Substitutions in an antibody Fv against a YokE-like PH domain

The target is a YokE-like PH domain-containing protein from Paenisporosarcina.

Target sequence, whose residues are cited without a prefix: MNKEQHAMIVYTEVERKIDFYYKLQKIATHHELTITSENVTTARTKFTLNQVLDVSYRPFSSEAGILYLHTNQGVFPFNIHSNPQTFIDTFRSFK

Starting Fv, with heavy (H:) and light (L:) chains each numbered sequentially: VH: EVQLQQSGPELVKPGASVKMSCKASGYTFTRSAINWVKQSHGKSLEWIGRIETEDDIIFYNQKFKGKATLTVDKSSRTAHMELRSLTSADSALYFCVRNDLGKSSLFEYWGQGTTVTVSS VL: DILLTQSPAILSVSPGERVSFSCRASQSVWNYLHWYQQRTNGSPRLVIKYATELESGIPSRFSGSGSGTDFTLSINSVESEDIADYYCQQVDNLPYTFGGGTKLEIK

Predicted starting complex, target first:
């Protein structure tokens, strides 16, 4: 049987902007965090798989949590609202 | 003025292959993905897969793995999809669709579609 | 794969009436659910993103609601230009999947 060779999970970022009326607006944007046998890719950075040492998850509710990429360049947090298990299992299958 | 221009209609025989194109203009071709969507007669929409144009990373719907092959030519800003071993079930309208990986994960811009008709 | 079930298959209404389109997911997709309009011979056009957000350039008579598994697209006063097929799409998990569509007709 062939196994999954990639995975994706959506994460959010909040951006603060001042509108025409000088009111603070909080704008959520949605991005994909993807993994293949060669890369882990974020909206801002493409890591080689070797640069990512571990992936961990800390839930703060039944429906939300923070996924962490532990890299040779630091730890990067990602706010997610999906079950991360497939993403984590896929990462571990490549290590 | 983002545009995805798809190649024209194809009439092909069972068992043959067809290769269609999707040419991008009006935006940076890199840092995005070109998705392919099949629309069967009348209704059903099915995601076939996507190719990330900077790195040629491909994600397939497993239903279409082995049927569809996605490629991209950065120099001409053109994505291609090849369908092989055609049957009447492959007769459909095929769209290419932009997915912006750095800003949002939305199917914002659709090509006009390429009709494939597999003759009897 | 996440199954999206749209109902009814056909909505037939008079101009000016309120109409609602239903989409139900086989598992929670949170708010990662989009709505598209497709007019005859046209390409799909994004109407509502992330369940509730109106896409730029779409008339304010369109709205979206729901989260998790049950989602609704509404038009509060239907106009003749709204005659189209409407599709929901989930982007929570690969493969991306679409509902079977609901056709809007004007009597």

All structures and binding effects described here are computed rather than measured.

For the L:Val91Ile variant, predicted binding to the target improves greatly. This CDR-L3 residue only grazes target Met8 and Val10, whether it is valine or isoleucine, so the contacts do not account for so large a gain. The extra carbon may fill space beside these nonpolar side chains or steady the neighbouring loops. The variant becomes the running best.

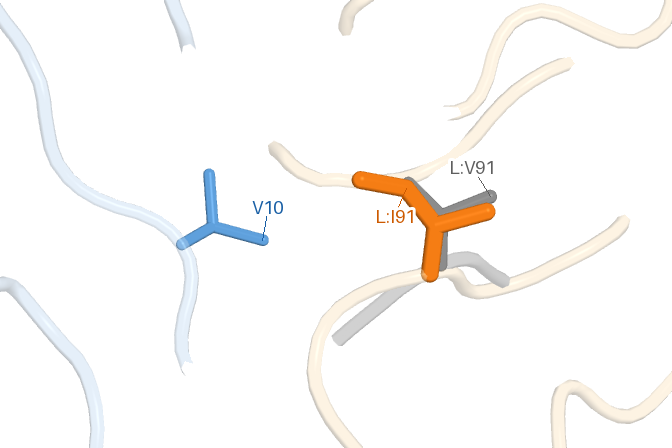
L:Val91Ile near target Val10, with the old side chain in gray, the new one in orange and the target in blue. Throughout, dashed lines are the polar contacts of just the one model drawn; some don't hold up in repeat predictions, and the text doesn't count them.

As a result of L:Ser28Phe, L:Trp30Met and L:Ile91Gln, computed affinity decreases sharply. In CDR-L1 of the running best, L:Ser28 has no lasting contact, while L:Trp30 rests against target His81. The variant cannot be placed reliably on the target, so its contacts are unknown. Losing the broad indole ring and bringing a polar amide near Met8 and Val10 are both plausible costs. The set is discarded.

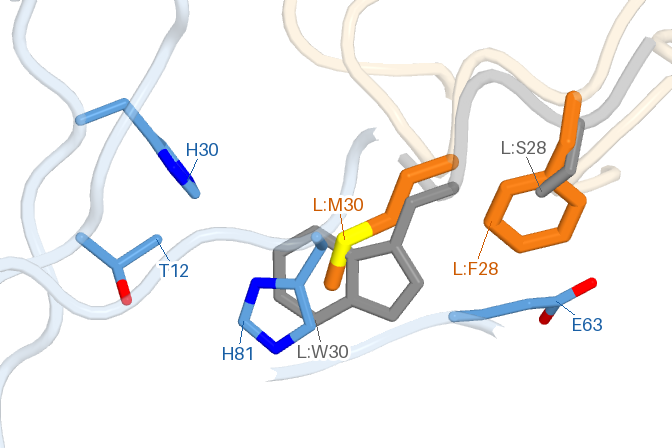
L:Trp30Met and L:Ser28Phe, with target Thr12, His30, Glu63 and His81.

Put simply, H:Ser104Gly is predicted to make the binder hold the target far less tightly. The CDR-H3 serine lies against target His30 and His31 and forms a main-chain hydrogen bond with His30. Glycine keeps the bond but gives up the packing, and L:Tyr32 also loses contact with His30. A more flexible loop may loosen this whole region. Serine stays.

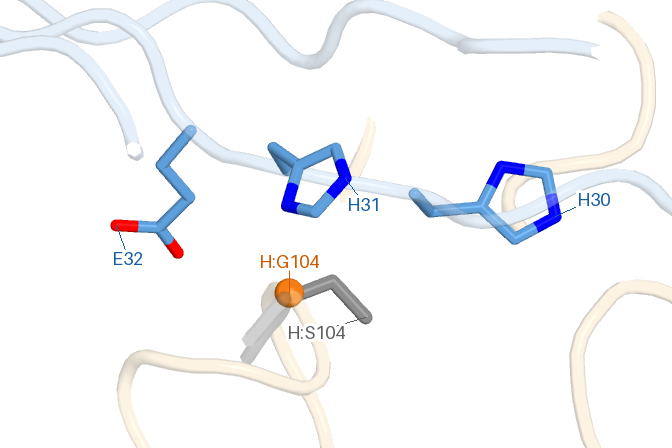
H:Ser104Gly beside target His30, His31 and Glu32.

If H:Ile58Phe is applied, binding is expected to stay roughly flat. In CDR-H2, isoleucine merely brushes target His6, whereas phenylalanine packs against Met1, Lys3 and Glu4 and pairs its backbone with those of Lys3 and Gln5. H:Arg50 and H:Asp55 also gain hydrogen bonds to this segment. However, H:Phe59 leaves His6, Thr34 and Thr36 for Gln5, so gains and losses may cancel. The running best is unchanged.

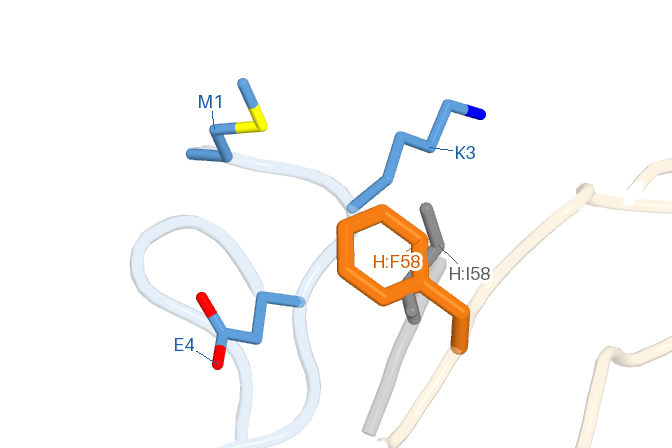
H:Ile58Phe with target Met1, Lys3 and Glu4.

Introducing H:Arg50Ala, H:Phe59Leu and L:Asn93Tyr lowers modelled binding steeply. Alanine cannot form the salt bridge that H:Arg50 makes with target Glu32, and leucine replaces the ring covering His6, Thr34 and Thr36. L:Asn93 has only a marginal contact with Met8 to lose. No dependable bound structure emerges, and the effects cannot be separated. None of the substitutions is kept.

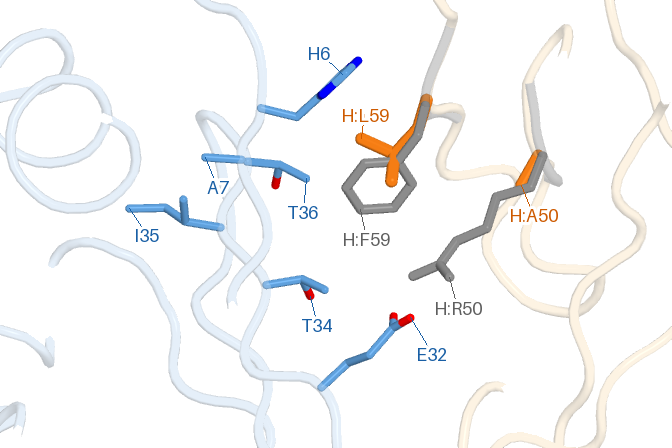
H:Phe59Leu and H:Arg50Ala laid onto the earlier design's pose, near target His6, Glu32, Thr34 and Thr36.

For the H:Ile57Val variant, predicted binding persists essentially unchanged. This CDR-H2 isoleucine sits at the fringe of target Thr36, Asn39 and Lys46, and valine remains lightly in touch with Thr36 and Lys46. The missing carbon apparently contributes little. The running best retains isoleucine.

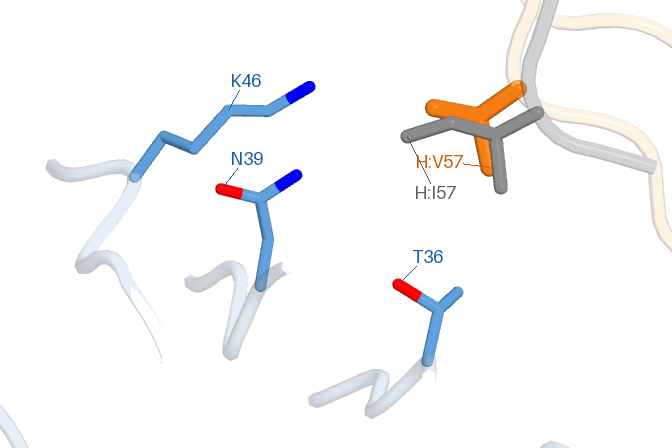
H:Ile57Val near target Thr36, Asn39 and Lys46.

As a result of H:Ile57Leu, computed affinity decreases. Leucine actually packs more closely against target Thr36, so the contacts leave the loss unexplained. Isoleucine and valine both branch at the beta carbon, which favors an extended backbone, and that shape may matter more here than added contact. Leucine is not adopted.

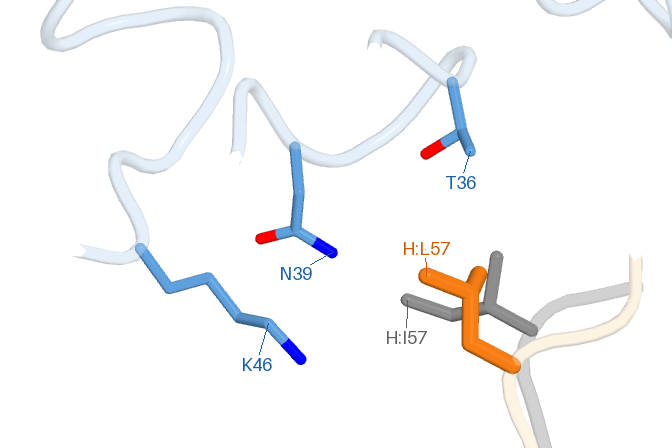
H:Ile57Leu near target Thr36, Asn39 and Lys46.

Together, H:Ser105Arg, L:Tyr50Glu and L:Asp92Glu are predicted to make the binder stick much less tightly. In the running best, H:Ser105 hydrogen-bonds to target Glu32, L:Tyr50 leans on His30, and L:Asp92 hydrogen-bonds to Ser82. The variant's position on the target is uncertain. Longer side chains may overshoot the polar partners, and glutamate is probably a poor stand-in for an aromatic face. The variant is set aside.

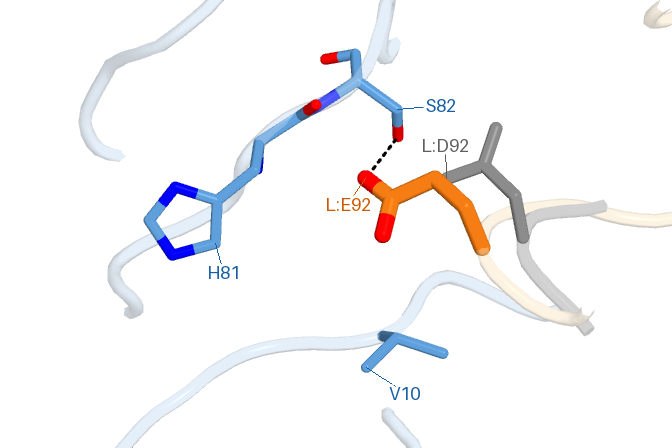
L:Asp92Glu with target Val10, His81 and Ser82.

If H:Ser104Gly, L:Ser28Pro and L:Asn93Asp are applied, modelled binding goes down sharply. No trustworthy arrangement of the complex is available. The original light-chain residues have little or no contact with the target, while glycine at H:104 is already damaging alone and could suffice as an explanation. The proline and the new charge may also contribute. The running best stands.

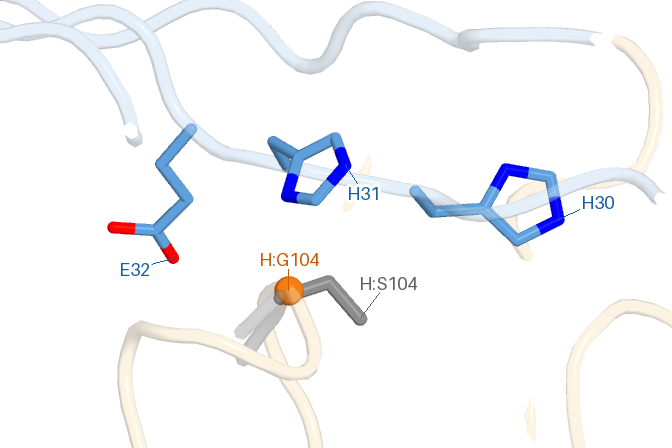
H:Ser104Gly in this variant, with target His30, His31 and Glu32.

Introducing H:Ile57Val, H:Ser105Leu and L:Asn31Ile raises predicted binding. At H:105 in CDR-H3, a hydrogen bond to target Glu32 gives way to packing across Val10, His30, His31 and Glu32. The other substituted residues remain peripheral, H:Val57 near Thr36 and Lys46, and L:Ile31 near His30. L:Tyr32 gains a hydrogen bond to His30, while H:Ser104 loses its bond and packing there and H:Tyr60 loses its backbone bond to His6. Burial of the leucine is a plausible source of the gain, although the variant does not isolate it. All three substitutions enter the running best.

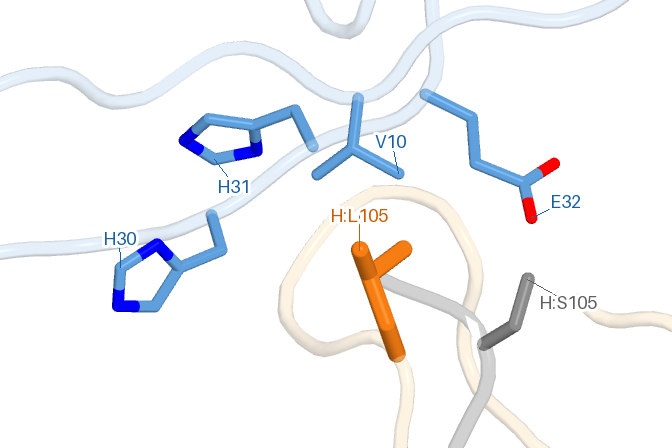
H:Ser105Leu among target Val10, His30, His31 and Glu32.

On this new background, H:Ser104Gly is expected to leave the binder attached less tightly. Serine and glycine now both just skim target His30, and the differences appear elsewhere: H:Leu105 slips off His30 and His31, and H:Phe59 off Thr36. This again suggests that serine helps hold the loop in a shape its neighbours depend on, and it is retained.

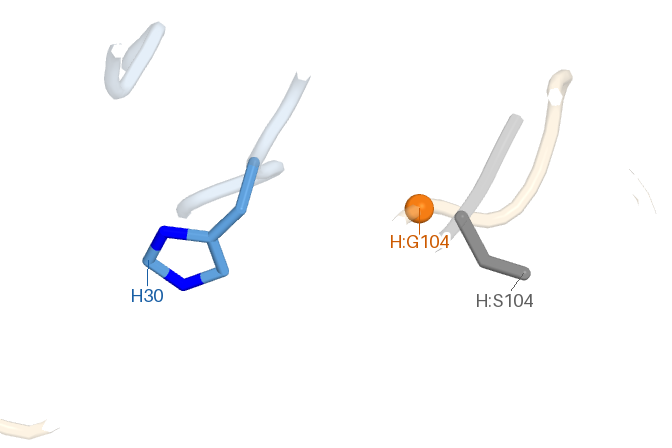
H:Ser104Gly beside target His30.

For the H:Leu101Ile variant, computed binding remains about the same. The CDR-H3 leucine has only a glancing contact with target Glu32, and isoleucine has no persistent one. With so little interface involved, the change in branching seems unimportant. The substitution is not carried forward.

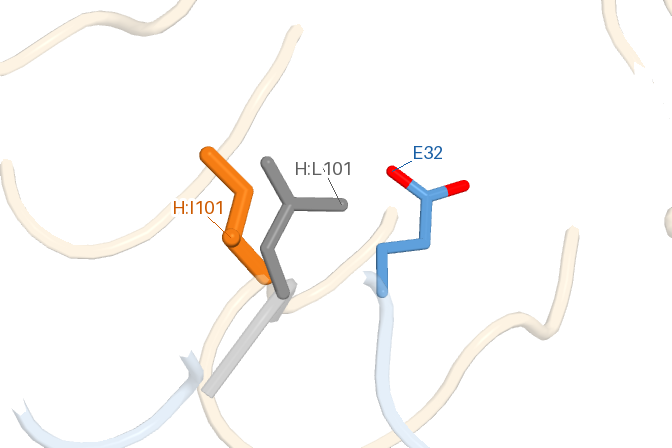
H:Leu101Ile near target Glu32.

With H:Arg31Asn, predicted affinity more or less holds. The long CDR-H1 arginine just reaches target Thr41 and Thr42, and the shorter asparagine makes no steady contact. Neither the reach nor the charge appears to count for much on this background. The running best keeps arginine.

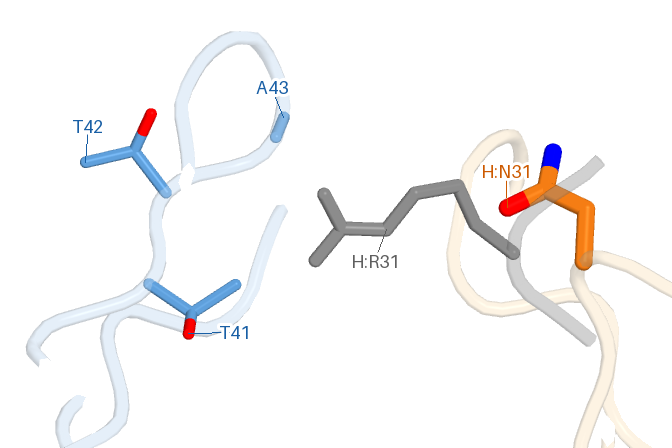
H:Arg31Asn with target Thr41, Thr42 and Ala43.

In short, H:Asp55Gln, H:Leu105Gln and L:Ile31Asn make the modelled binder grip the target far less tightly. At H:55, a salt bridge with target Lys46 becomes a neutral side chain's hydrogen bond and packing. H:Gln105 still meets Val10 and hydrogen-bonds to Glu32, but no longer covers His30 and His31. L:31 stays marginal, and L:Tyr32 loses its bond to His30. The new hydrogen bonds seem not to repay the lost charge pair and histidine contacts, and the variant is dropped.

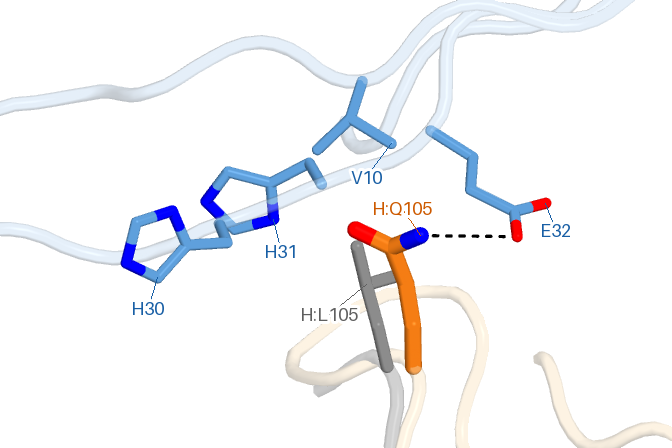
H:Leu105Gln among target Val10, His30, His31 and Glu32.

If H:Ile58Phe, L:Tyr32Met and L:Tyr96Arg are applied, predicted binding goes up. In CDR-L3, L:Arg96 turns a hydrogen bond with target Glu32 into a salt bridge. In CDR-L1, L:Met32 preserves the packing against Val10 and His30 but forfeits tyrosine's hydrogen bonds to Thr12 and His30. H:Phe58, replacing an isoleucine with no stable contact, lies against Lys3 and Glu4 and pairs with the backbone of Lys3 and Gln5. As before, H:Arg50 bonds to Gln5 and H:Phe59 moves there, while H:Val57 now covers the vacated Thr36. Since H:Ile58Phe alone is neutral on the earlier background, the gain may come from the new charge pair or from the combination. This variant becomes the running best.

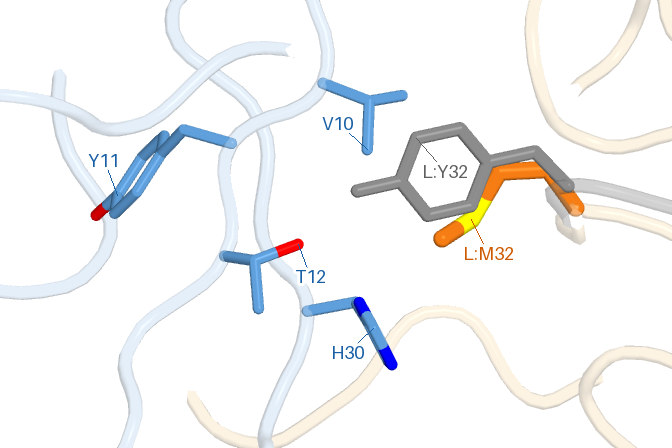
L:Tyr32Met with target Val10, Tyr11, Thr12 and His30.

Introducing H:Val57Leu, H:Phe58Asp and H:Leu101Gln greatly lowers computed binding. Aspartate keeps none of phenylalanine's contacts with target Lys3, Glu4 and Gln5. H:Leu57 still rests on Thr36, and H:Gln101 gives up faint contacts with His31, Glu32 and Ala43. The binder shifts, parting H:Arg31 from Thr41 and Thr42, and H:Arg50 from Gln5. Release of the target's N-terminal segment is a likely cause, though leucine at H:57 is also unfavorable by itself. The set is rejected.

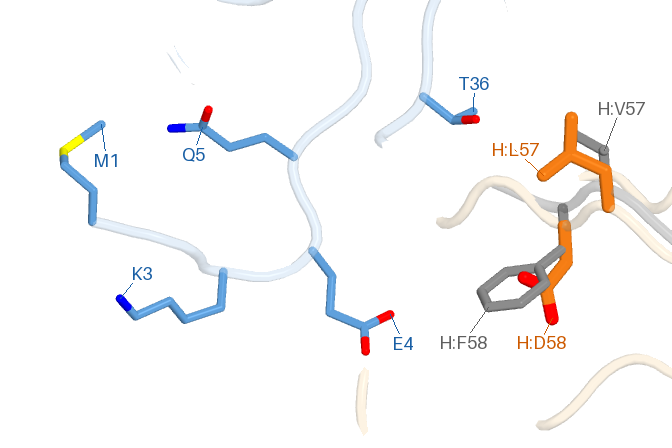
H:Phe58Asp and H:Val57Leu, with target Met1, Lys3, Glu4, Gln5 and Thr36.

H:Arg31Tyr, H:Arg50Tyr and H:Lys103Ser are expected to leave the binder holding the target much less tightly. In the running best, H:Arg31 packs against target Thr41 and bonds to the backbone of Thr42, and tyrosine does neither. H:Tyr50 keeps the hydrogen bond to Gln5 but cannot form the salt bridge to Glu32. H:103 stays at the edge of the interface. The broken charge pair is a reasonable suspect, though several positive charges vanish together. The running best is unaltered.

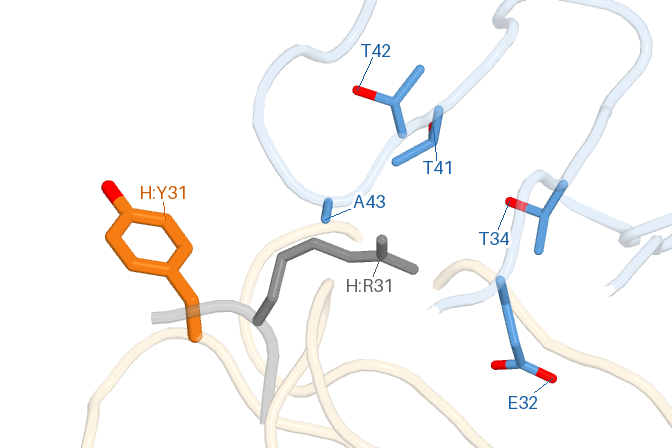
H:Arg31Tyr with target Glu32, Thr34, Thr41, Thr42 and Ala43.

For the H:Leu105Tyr variant, predicted binding deteriorates. Tyrosine still packs against target His30, His31 and Glu32 and adds a hydrogen bond to the Glu32 backbone, but it loses Val10. Elsewhere, H:Glu52 and H:Val57 gain contacts with Gln5, while H:Arg31 leaves Thr41 and Thr42. The larger, flat ring may fit this site less well and nudge the other loops. Leucine stays.

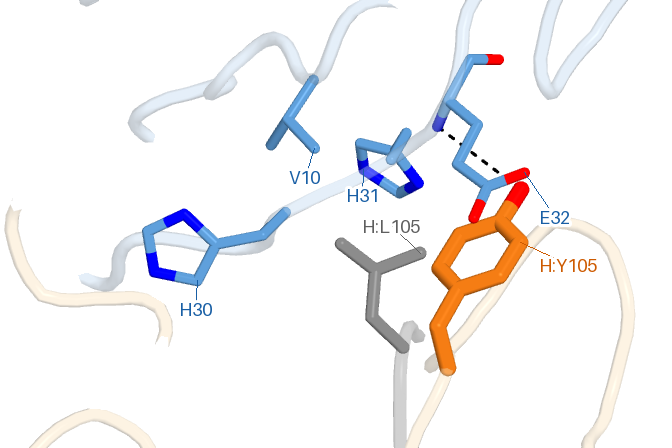
H:Leu105Tyr among target Val10, His30, His31 and Glu32.

The best design overall carries H:Ile57Val, H:Ile58Phe, H:Ser105Leu, L:Asn31Ile, L:Tyr32Met, L:Val91Ile and L:Tyr96Arg. It is predicted to bind far better than the starting Fv, and its interface is modelled with confidence.

Final sequence: VH: EVQLQQSGPELVKPGASVKMSCKASGYTFTRSAINWVKQSHGKSLEWIGRIETEDDVFFYNQKFKGKATLTVDKSSRTAHMELRSLTSADSALYFCVRNDLGKSLLFEYWGQGTTVTVSS VL: DILLTQSPAILSVSPGERVSFSCRASQSVWIMLHWYQQRTNGSPRLVIKYATELESGIPSRFSGSGSGTDFTLSINSVESEDIADYYCQQIDNLPRTFGGGTKLEIK

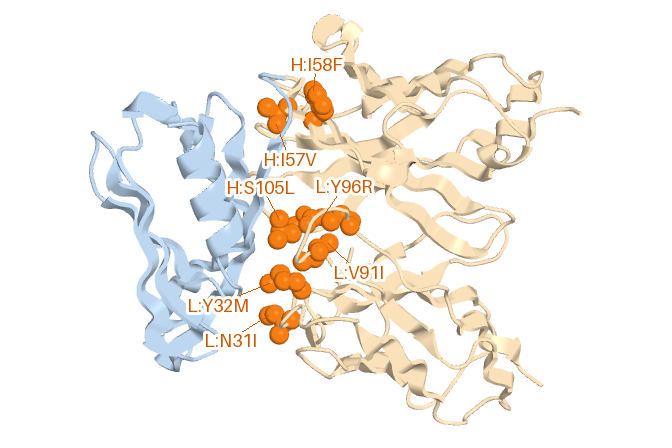
The whole final complex, with the target in pale blue, the binder in pale orange and the side chains that differ from the start as orange spheres.

The predictions favor a binder that covers target Met8, Val10, His30 and His31 with nonpolar side chains of suitable size. Isoleucine at L:91 is the clearest individual gain, and leucine outperforms tyrosine at H:105. L:Trp30, L:Met32, L:Tyr50 and L:Leu94 complete this surface, with the tryptophan also reaching His81.

Around it, the favored design matches charges: H:Arg50 and L:Arg96 with target Glu32, H:Asp55 with Lys46, and framework H:Lys65 with Glu4. CDR-H2 meets the target's N-terminal segment through the aromatic H:Phe58 and H:Phe59 and through backbone pairing, with a beta-branched residue at H:57 beside Thr36. Much of this support comes from combined substitutions, so individual shares remain uncertain. The lightly engaged H:31 and H:101 tolerate asparagine and isoleucine, respectively, on the background tested.

The predictions argue most directly against glycine at H:104, leucine at H:57 and tyrosine at H:105. They also disfavor combinations that remove salt bridges or put polar side chains at L:91, H:58 or H:105. An added contact or hydrogen bond is worth little on this target if it displaces packing elsewhere.